Designing an antibody Fv against a Trichonephila Cx9C domain protein

The target is the IMS import disulfide relay-system CHCH-CHCH-like Cx9C domain-containing protein from Trichonephila, possibly a single domain of it.

Target sequence, its residues written without a prefix: MCVDKARDQGLCDDFVDCKTKLPKPLQTNYYKCIKQTYPDGSFGTCNEKQSLFGSSDKFSKYLSCLLTGLPEKSSLDDAGKKQYDVYKKCLHNVGDKCMKSQ

Starting Fv, its heavy (H:) and light (L:) chains each numbered sequentially: VH: QVQLQQWGAGLLKPSETLSLTCAVYGVSFPVYIDYWIRQPPGKGLEWIGEIFNGVSTNYNPSLKSRVTISVDTSKNQFSLKLSSVTAADTAVYYCARMSVRVTEEGLKPVIIWGQGTMVTVSS VL: DIQMTQSPSSLSASVGDRVTITCRASQSISRVLNWYQQKPGKAPKLLIYAASILKSGVPSRFSGSGSGTDFTLTISSLQPEDFATYYCQQTYSTPYTFGQGTKLEIK

Predicted starting complex, target first:
């Protein structure tokens, strides 16, 4: 995503805040996997020296945790699917904001 | 759809520098890792190195002294340089991008490969 | 470096057979393991990620299992298009090493 390349902490914060729009089962798994992979609190820091997800191996561990810890969106009820669309729109808005700042 | 196209010189003499470029076409992905991987004829796959989100590089220690991976963000391209080549560097070289796509069914990893470039090091 | 050891190195099988390929890591890699299929002259194709999750579009006869150090790729009923070379790869820690490959040939 553009936000990580921009090294803008404000855009990274906007990206991270989108997870609050996730349906509860997905949101709970995100917090679990963040805590597991980034116990030092480094998740979400963006500057000249750090990217949003830290290193590629931390990102790979994080992604493996996310994918193995939750049912797919197809197991969500209709309310959950609608909430997931809110999350997707949140991410699109962050991406649009990032493109304008470049 | 993301697509990768790669190019560079395919025939080198010993001691020259291998230089390959990979262009990425298609929609933006939230996070990505760009790889270079090679395969000597009739042999297995060897990970050369990566650049994570266009910034952080990691190289195979066996090649680290000779490898540079760089990016041109304005063109959405990344490149491999491998210095001081020998016959042992003869291989098909692939670029690849690993990313994640947010879909209606959830997160899905996407790994897209370039078409491969045969590089031959001769005398 | 994490070494990935595949076995067998090659395997002959008939259409309809159940095929099992194993991959062992020299240290725990949790579930951070991919399986690839490669046909001659082509780039590898991702089959399975996170040890057990099928990539979209991959036939359900493919399955993966394992965690820690021991991993298995299984083809439940071999089809003619499955004759290829298979590689595991860990992405737990750089360098992201591959197994040496398993060549699956028609008997």
């Amino acid at each position: 995503m553009c936000v990580d390349k921009a090294r803008d902490q404000g855009l990274c914060d906007d990206f991270v805040d989108c997870k609050t729009k996730l349906p509860k089962p997905l949101q709970t798994n995100y917090y679990k996997c963040i805590k597991q992979t980034y116990p030092d609190g480094s998740f979400g820091t963006c500057n000249e020296k750090q990217s949003l997800f830290g290193s590629s191996d931390k990102f790979s561990k994080y992604l493996s945790c996310l994918l193995t810890g939750l049912p797919e969106k197809s197991s969500l009820d209709d309310a959950g699917k609608k909430q997931y669309d809110v999350y997707k729109k949140c991410l699109h808005n962050v991406g649009d904001k990032c493109m304008k700042s470049q | 759809q993301v697509q990768l196209q790669q190019w560079g010189a395919g025939l080198l003499k010993p001691s020259e520098t291998l230089s390959l470029t990979c262009a990425v076409y298609g929609v933006s992905f939230p996070v990505y890792i760009d790889y270079w991987i090679r395969q000597p004829p009739g042999k297995g796959l060897e990970w050369i190195g990566e650049i994570f989100n266009g910034v952080s590089t990691n190289y195979n220690p066996s090649l680290k002294s000779r490898v540079t991976i760089s990016v041109d963000t304005s063109k959405n391209q990344f490149s491999l340089k491998l210095s001081s080549v020998t016959a042992a560097d003869t291989a098909v070289y692939y670029c690849a991008r690993m990313s994640v796509r947010v879909t209606e069914e959830g997160l899905k990893p996407v790994i897209i490969w370039g078409q491969g470039t045969m590089v031959t090091v001769s005398s | 470096d994490i070494q990935m050891t595949q076995s067998p190195s090659s395997l002959s099988a008939s259409v309809g057979d159940r095929v099992t390929i194993t991959c062992r890591a020299s240290q725990s890699i949790s579930r951070v393991l991919n399986w690839y299929q490669q046909k001659p002259g082509k780039a590898p194709k991702l089959l399975i990620y996170a040890a057990s999750i099928l990539k979209s579009g991959v036939p359900s006869r493919f399955s993966g299992s394992g965690s820690g150090t021991d991993f298995t790729l299984t083809i439940s009923s071999l089809q003619p298009e499955d004759f290829a070379t298979y590689y595991c790869q860990q992405t737990y820690s750089t360098p992201y090493t591959f197994g040496q490959g398993t060549k699956l040939e028609i008997k």

All structures and binding effects here are computed predictions, and none has been tested by experiment.

1. At the start, H:Y32 rests against K5, H:I33 against S56 and L:I53 against L67, while the H:T103 backbone hydrogen-bonds to Y84. Is H:Y32->I/H:I33->T/H:T103->R/L:I53->Q a predicted gain or loss for binding? Seemingly neither, so the starting design stays. H:I32 reaches F59 and H:R103 keeps the backbone bond, but H:T33 and L:Q53 mostly let go. New hydrogen bonds elsewhere may offset the lost packing.

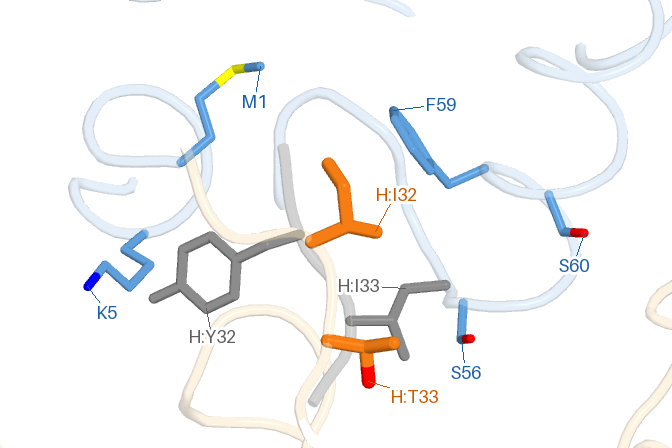
H:Y32->I/H:I33->T near K5, S56 and F59, with old side chains gray, new ones orange and target residues blue. The close-ups each come from a single predicted structure, whose polar contacts are dashed; the text goes by what most predictions agree on, which may be fewer bonds.

2. H:E104 forms salt bridges with K73 and K88, H:L107 touches L66, and L:Y92 lies against K61. Is predicted binding lost with H:E104->Q/H:L107->W/L:Y92->K? No, it is roughly preserved, though the swaps are not kept. H:W107 spreads across Y30, F53, Y62, L63 and L66, and H:Q104 meets K81 and Y84. That extra burial may balance losing the salt bridges and several light-chain contacts.

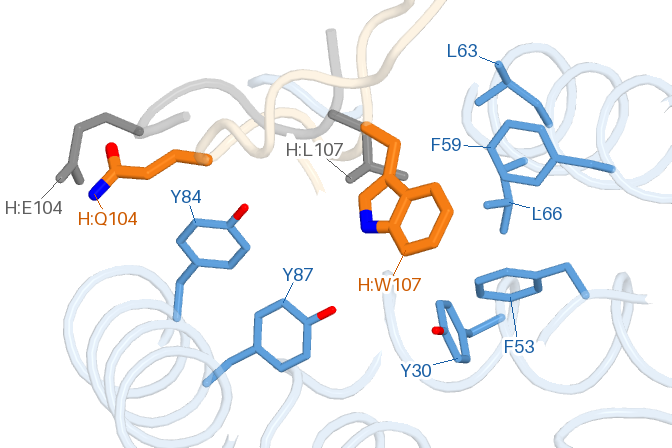
H:L107->W/H:E104->Q with target residues Y30, F53, L63, L66 and Y84.

3. H:V31 contacts F53 and F59, H:V102 contacts Y84, L:R31 touches T68, and L:Y96 hydrogen-bonds to S56 and the D57 backbone. Is H:V31->I/H:V102->L/L:R31->H/L:Y96->R a tighter or looser binder than the start? Tighter, by prediction, and it becomes the best design so far. L:R96 pairs with acidic D57 and bonds to S56 and S60, H:L102 moves to Y87 and K88, and the other two keep their partners. Better charge matching and fuller packing are both plausible, but no swap is isolated.

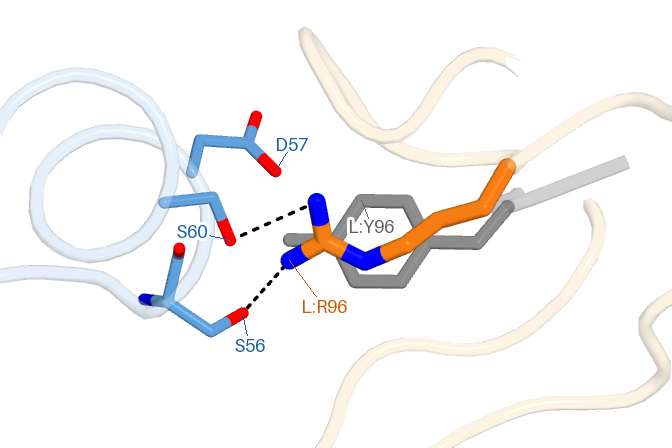
L:Y96->R beside target residues S56, D57 and S60.

4. H:L107 sits against L66, L:V32 against S64 and L:Y92 against K61, and the L:T94 backbone bonds to D57. Is H:L107->I/L:V32->I/L:Y92->G/L:T94->H expected to keep, gain or lose binding? It is expected to lose a great deal and is dropped. H:I107 shifts to L67, L:I32 stays on S64 and L:H94 bonds to D57, but L:G92 makes no lasting contact and H:V100 leaves F59. Replacing a ring with flexible glycine may loosen the light-chain loop.

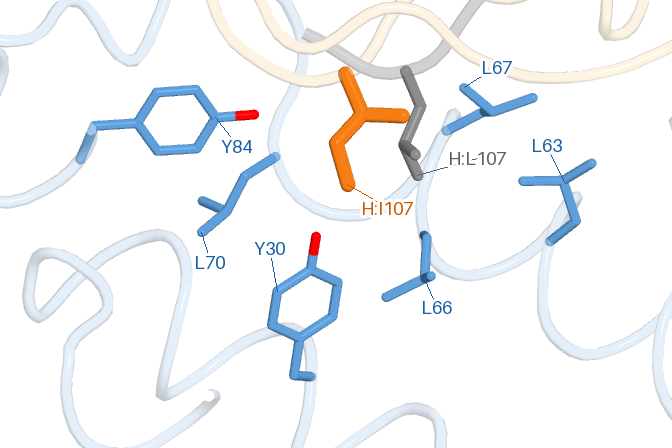
H:L107->I among target residues L63, L66, L67 and L70.

5. H:L102 touches Y87 and K88, while L:R96 engages S56, D57 and S60. Which binds more strongly in the models, H:L102->V/L:R96->Y or the best design so far? Neither; they look equivalent, and nothing changes. H:V102 only grazes the target, and L:Y96 keeps hydrogen bonds without the salt bridge. Since this undoes half of variant 3 at little cost, that variant's other two swaps may matter more than their contacts suggest.

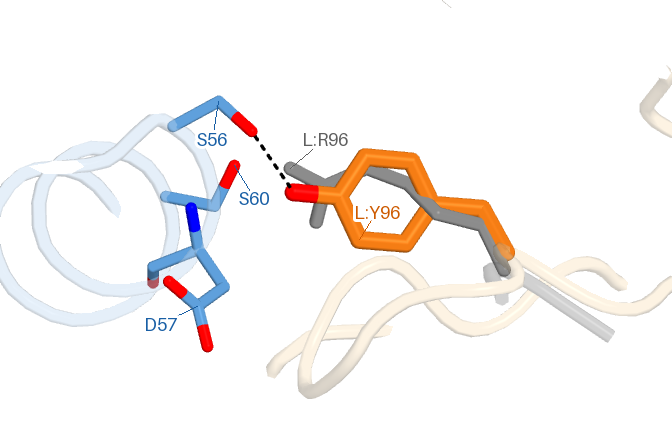
L:R96->Y beside target residues S56, D57 and S60.

6. H:L107 contacts L66, L:T91 brushes S60, L:T94 bonds to D57, and L:R96 holds S56, D57 and S60. Which direction does predicted binding move with H:L107->F/L:T91->S/L:T94->S/L:R96->W? Downward, so the variant is set aside. H:F107 reaches L63, L66 and L70, and L:S94 adds a bond to D57, but L:S91 and L:W96 hardly engage. A bulky indole may suit this polar patch poorly, though the other swaps could contribute.

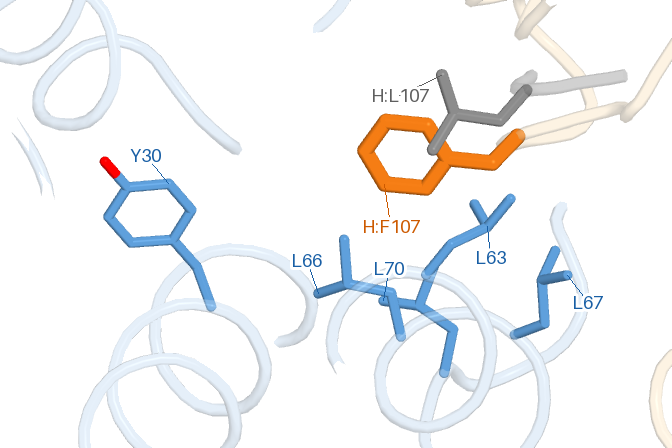
H:L107->F with target residues Y30, L63, L66 and L70.

7. H:F52 covers F53, S55, S56 and F59, and L:R96 bonds to S56, D57 and S60. Would you call H:F52->Q/L:R96->K a gain or a loss for binding? A predicted loss, and it is not kept. H:Q52 holds only S56, while L:K96 retains the salt bridge and one S56 bond. With the positive charge preserved, losing the aromatic cover over the target's phenylalanines seems the likelier cause.

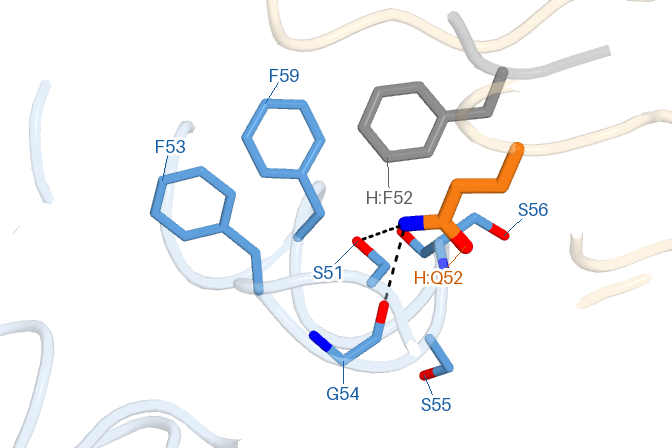
H:F52->Q facing target residues F53, S55, S56 and F59.

8. H:V100 nestles against F59 and L63, and L:R96 again has its three polar partners. Is predicted binding lost with H:V100->F/L:R96->Y? Yes, it declines sharply, and the variant is dropped. H:F100 touches the same pair and L:Y96 bonds to S56 and D57, but contacts elsewhere with F53, L63 and L66 disappear. Because variant 5 tolerates L:Y96, crowding by the larger H:F100 is the main suspect.

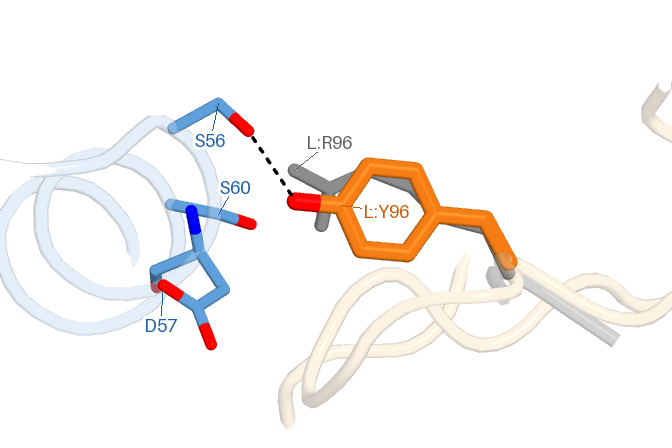
L:R96->Y and target residues S56, D57 and S60.

9. H:Y32 grazes M1, H:E50 hydrogen-bonds to S56, H:L102 meets Y87 and K88, and L:T94 bonds to D57. Relative to the best design so far, is H:Y32->E/H:E50->L/H:L102->A/L:T94->K tighter or looser? Far looser, as modeled, and it is discarded. The pose shifts, and of the new residues only H:L50 makes firm contact, with S56. Neither it nor L:R96 now hydrogen-bonds to that serine. Depriving S56 of polar partners and shrinking H:L102 may together unseat the binder.

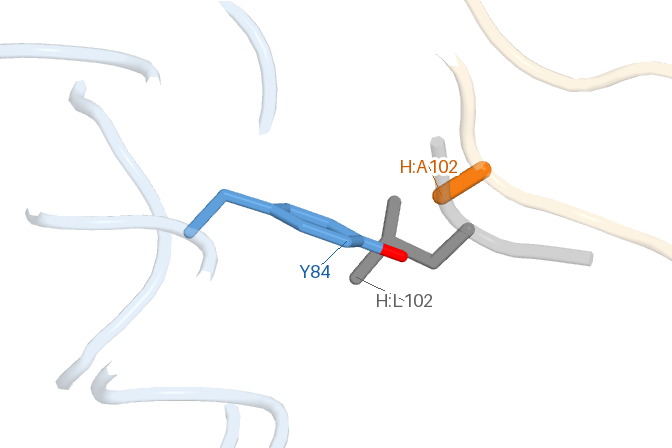
H:L102->A near target Y84, with the old binder laid onto the new pose.

10. H:E104 brushes Y84, H:K108 has no stable partner, L:H31 touches T68, and L:R96 bonds to S56, D57 and S60. Should H:E104->P/H:K108->D/L:H31->N/L:R96->L keep, gain or lose binding? It is predicted to keep it, without displacing the best design so far. L:N31 hydrogen-bonds to T68, while the other new residues make little or no contact. That bond and fresh packing on S56, F59 and K61 may compensate for the arginine.

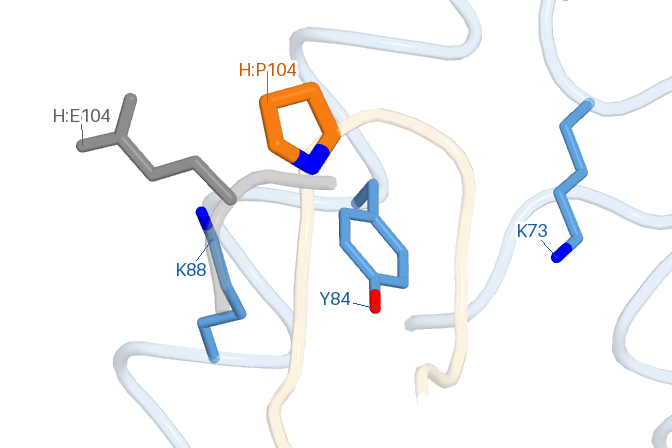
H:E104->P near target residues K73, Y84 and K88.

11. H:E105 only skims K73, and H:G106 scarcely reaches Y84. Ranking H:E105->R/H:G106->W against the best design so far, which binds more strongly? The variant is predicted to be stronger, and both swaps carry forward. H:R105 still just skims K73, whereas H:W106 lies across L70, P71, E72, K73 and L76. Burying a large ring against this target loop probably explains the gain, although the swaps are not tested separately.

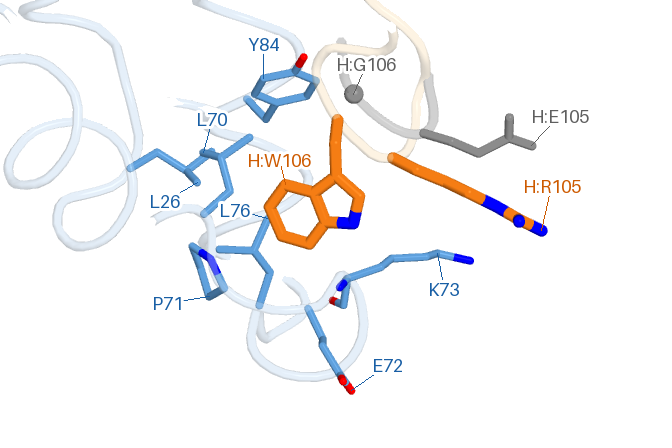
H:G106->W/H:E105->R with target residues L70, P71, E72, K73 and L76.

12. H:P30 touches M1 and shares a backbone bond with it, H:I31 contacts M1, F53 and F59, and H:N53 bonds to D4. Which way does predicted binding move with H:P30->Y/H:I31->K/H:N53->S? It stays about flat, and the swaps are left behind. H:Y30 and H:S53 make only glancing contact, but H:K31 keeps both phenylalanines and forms a salt bridge with D4, perhaps repaying the lost bonds.

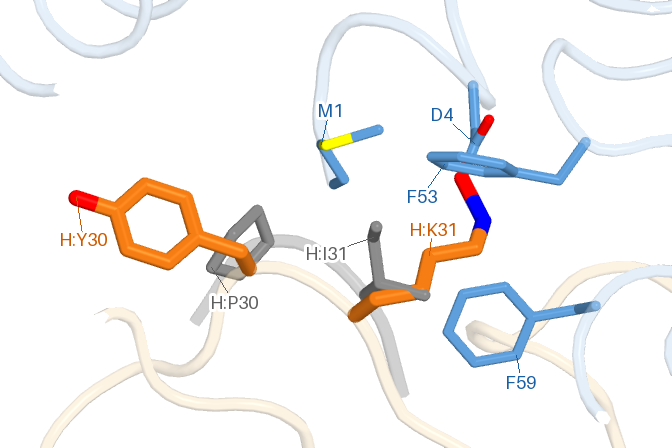
H:I31->K/H:P30->Y with target residues M1, D4, F53 and F59.

13. H:P30 holds M1, H:K108 lacks a steady contact, and L:S93 grazes D57. Is H:P30->G/H:K108->R/L:S93->V a gain or a loss for binding? A predicted gain, making it the best design so far. H:G30 keeps the backbone bond and L:V93 settles against D57, while H:T103 gains K88 and H:R105 gains L76. The added packing may outweigh placing H:R108 near the likewise positive K73, but no single swap can take credit.

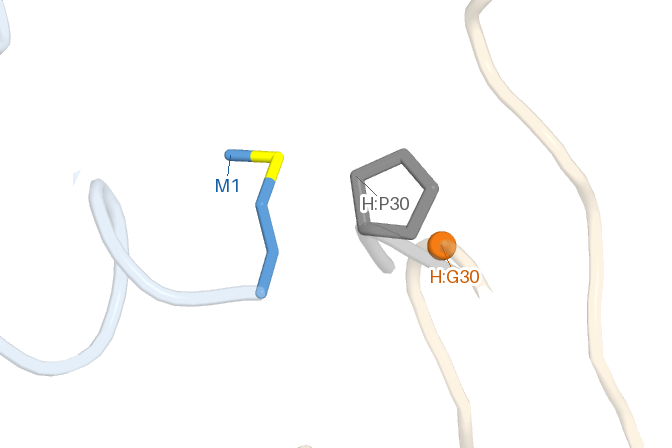
H:P30->G beside target M1.

14. H:F52 covers S55, S56 and F59, L:Y92 touches K61, and L:T94 bonds twice to D57. Is predicted binding lost with H:F52->Y/L:Y92->W/L:T94->K? No, it is about preserved, and the best design so far stands. H:Y52 hydrogen-bonds to D4, L:W92 stays on K61, and L:K94 forms a salt bridge with D57. Contacts lost by H:M98, L:V93 and L:R96 may cancel these additions.

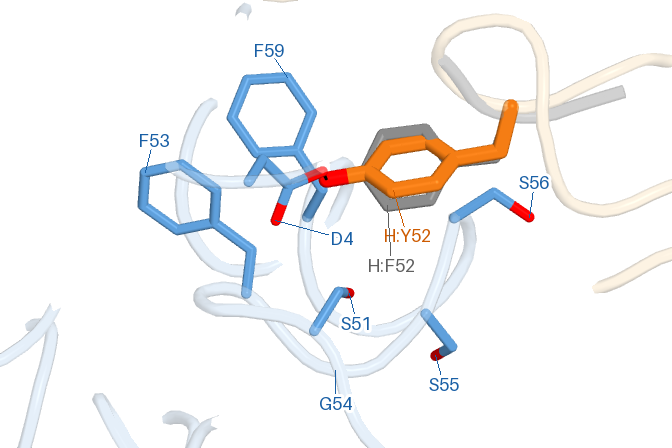
H:F52->Y with target residues D4, S55, S56 and F59.

15. H:I31 contacts M1, F53 and F59, H:F52 covers S55, S56 and F59, and H:L102 now lies against M1, F15 and F53. Is H:I31->L/H:F52->Y/H:L102->I tighter or looser than the best design so far? Looser, by prediction, so it is dropped. H:L31 and H:Y52 keep the same partners, but H:I102 merely brushes Y84 and L91. Isoleucine branches nearer the backbone and may fit the hydrophobic cluster less well than leucine.

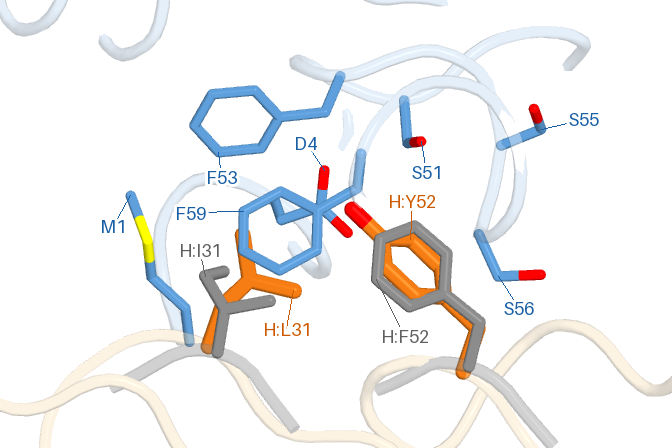
H:F52->Y/H:I31->L with target residues M1, F53, S55, S56 and F59.

16. H:R105 lies along L76, K81 and Y84, L:Y92 touches K61, and L:R96 bonds to S56, D57 and S60. Is H:R105->Q/L:Y92->F/L:R96->L expected to keep, gain or lose binding? It is expected to lose binding and is not adopted. H:Q105 contacts L26 and Y84, L:F92 keeps K61, and L:L96 disengages. Variant 10 tolerates that leucine, so the cost may reflect missing compensation or a disturbed CDR-H3, which loses contacts with L63, P71 and K88.

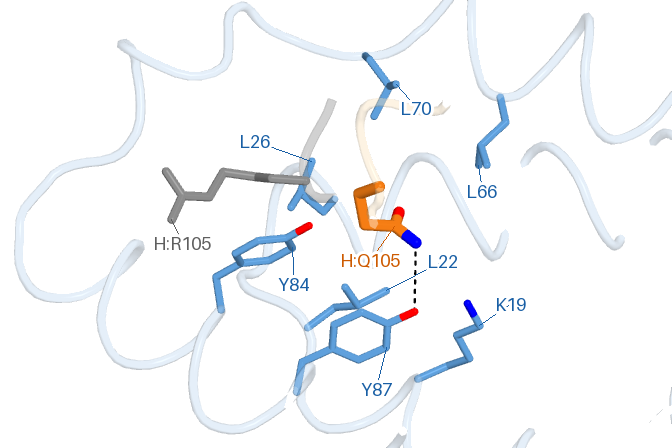
H:R105->Q near target residues L26, L70 and Y84.

17. The H:E104 backbone bonds to Y84, and H:L107 rests on L66 and L67. Which binds more strongly, H:E104->Y/H:L107->F or the best design so far? The best design so far is predicted to, and it stays. H:Y104 keeps the bond and H:F107 meets Y30, L63 and L66, but H:M98 loses L63 and H:T103 loses K88. The phenyl ring may displace its neighbors, though size alone is no explanation, since variant 2 tolerates tryptophan here.

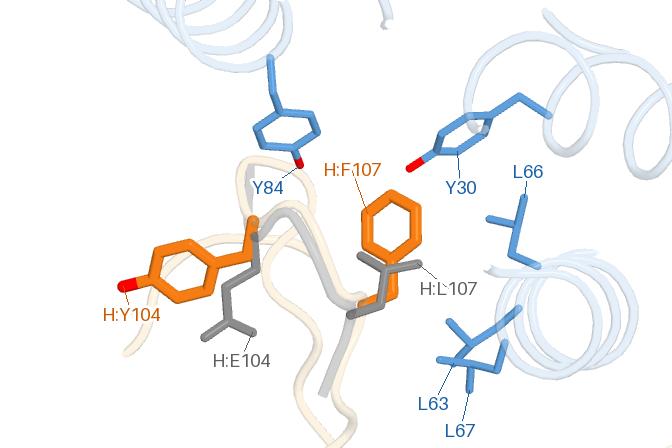
H:L107->F/H:E104->Y with target residues Y30, L63, L66, L67 and Y84.

The overall best is variant 13, which also carries the swaps of variants 3 and 11. It is predicted to bind far better than the start, with a confidently modeled interface.

Final sequence: VH: QVQLQQWGAGLLKPSETLSLTCAVYGVSFGIYIDYWIRQPPGKGLEWIGEIFNGVSTNYNPSLKSRVTISVDTSKNQFSLKLSSVTAADTAVYYCARMSVRLTERWLRPVIIWGQGTMVTVSS VL: DIQMTQSPSSLSASVGDRVTITCRASQSISHVLNWYQQKPGKAPKLLIYAASILKSGVPSRFSGSGSGTDFTLTISSLQPEDFATYYCQQTYVTPRTFGQGTKLEIK

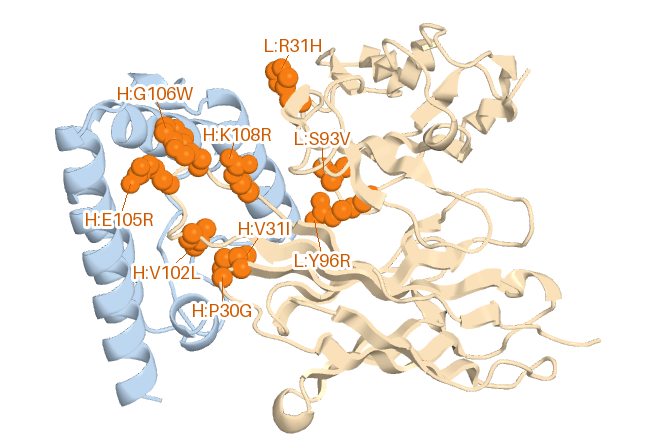
The final complex, with the target pale blue, the binder pale orange and side chains that differ from the start as orange spheres.

The predictions favor a broad hydrophobic contact from the heavy chain. Aliphatic H:I31, compact H:V100, H:L102 and aromatic H:F52 cover the surface around F53, F59 and L63. H:L107 and H:P109 meet the helix at L66 and L67, and a large ring at H:W106 reaches the loop from L70 to L76. Bonds to M1 and Y84 use the binder's backbone and survive several side-chain changes.

Around S56, D57 and S60, the models favor polar partners, namely H:E50, L:T94 and L:R96, although the arginine is replaceable in some combinations. Beside them, L:V93 contacts D57 and L:Y92 contacts K61.

The swaps to avoid, each inferred from variants with several changes, are phenylalanine at H:V100 or H:L107, glutamine at H:F52, alanine or isoleucine at H:L102, leucine at H:E50, glycine at L:Y92 and tryptophan at L:R96. An added salt bridge need not improve predicted binding when neighboring contacts are lost along the way.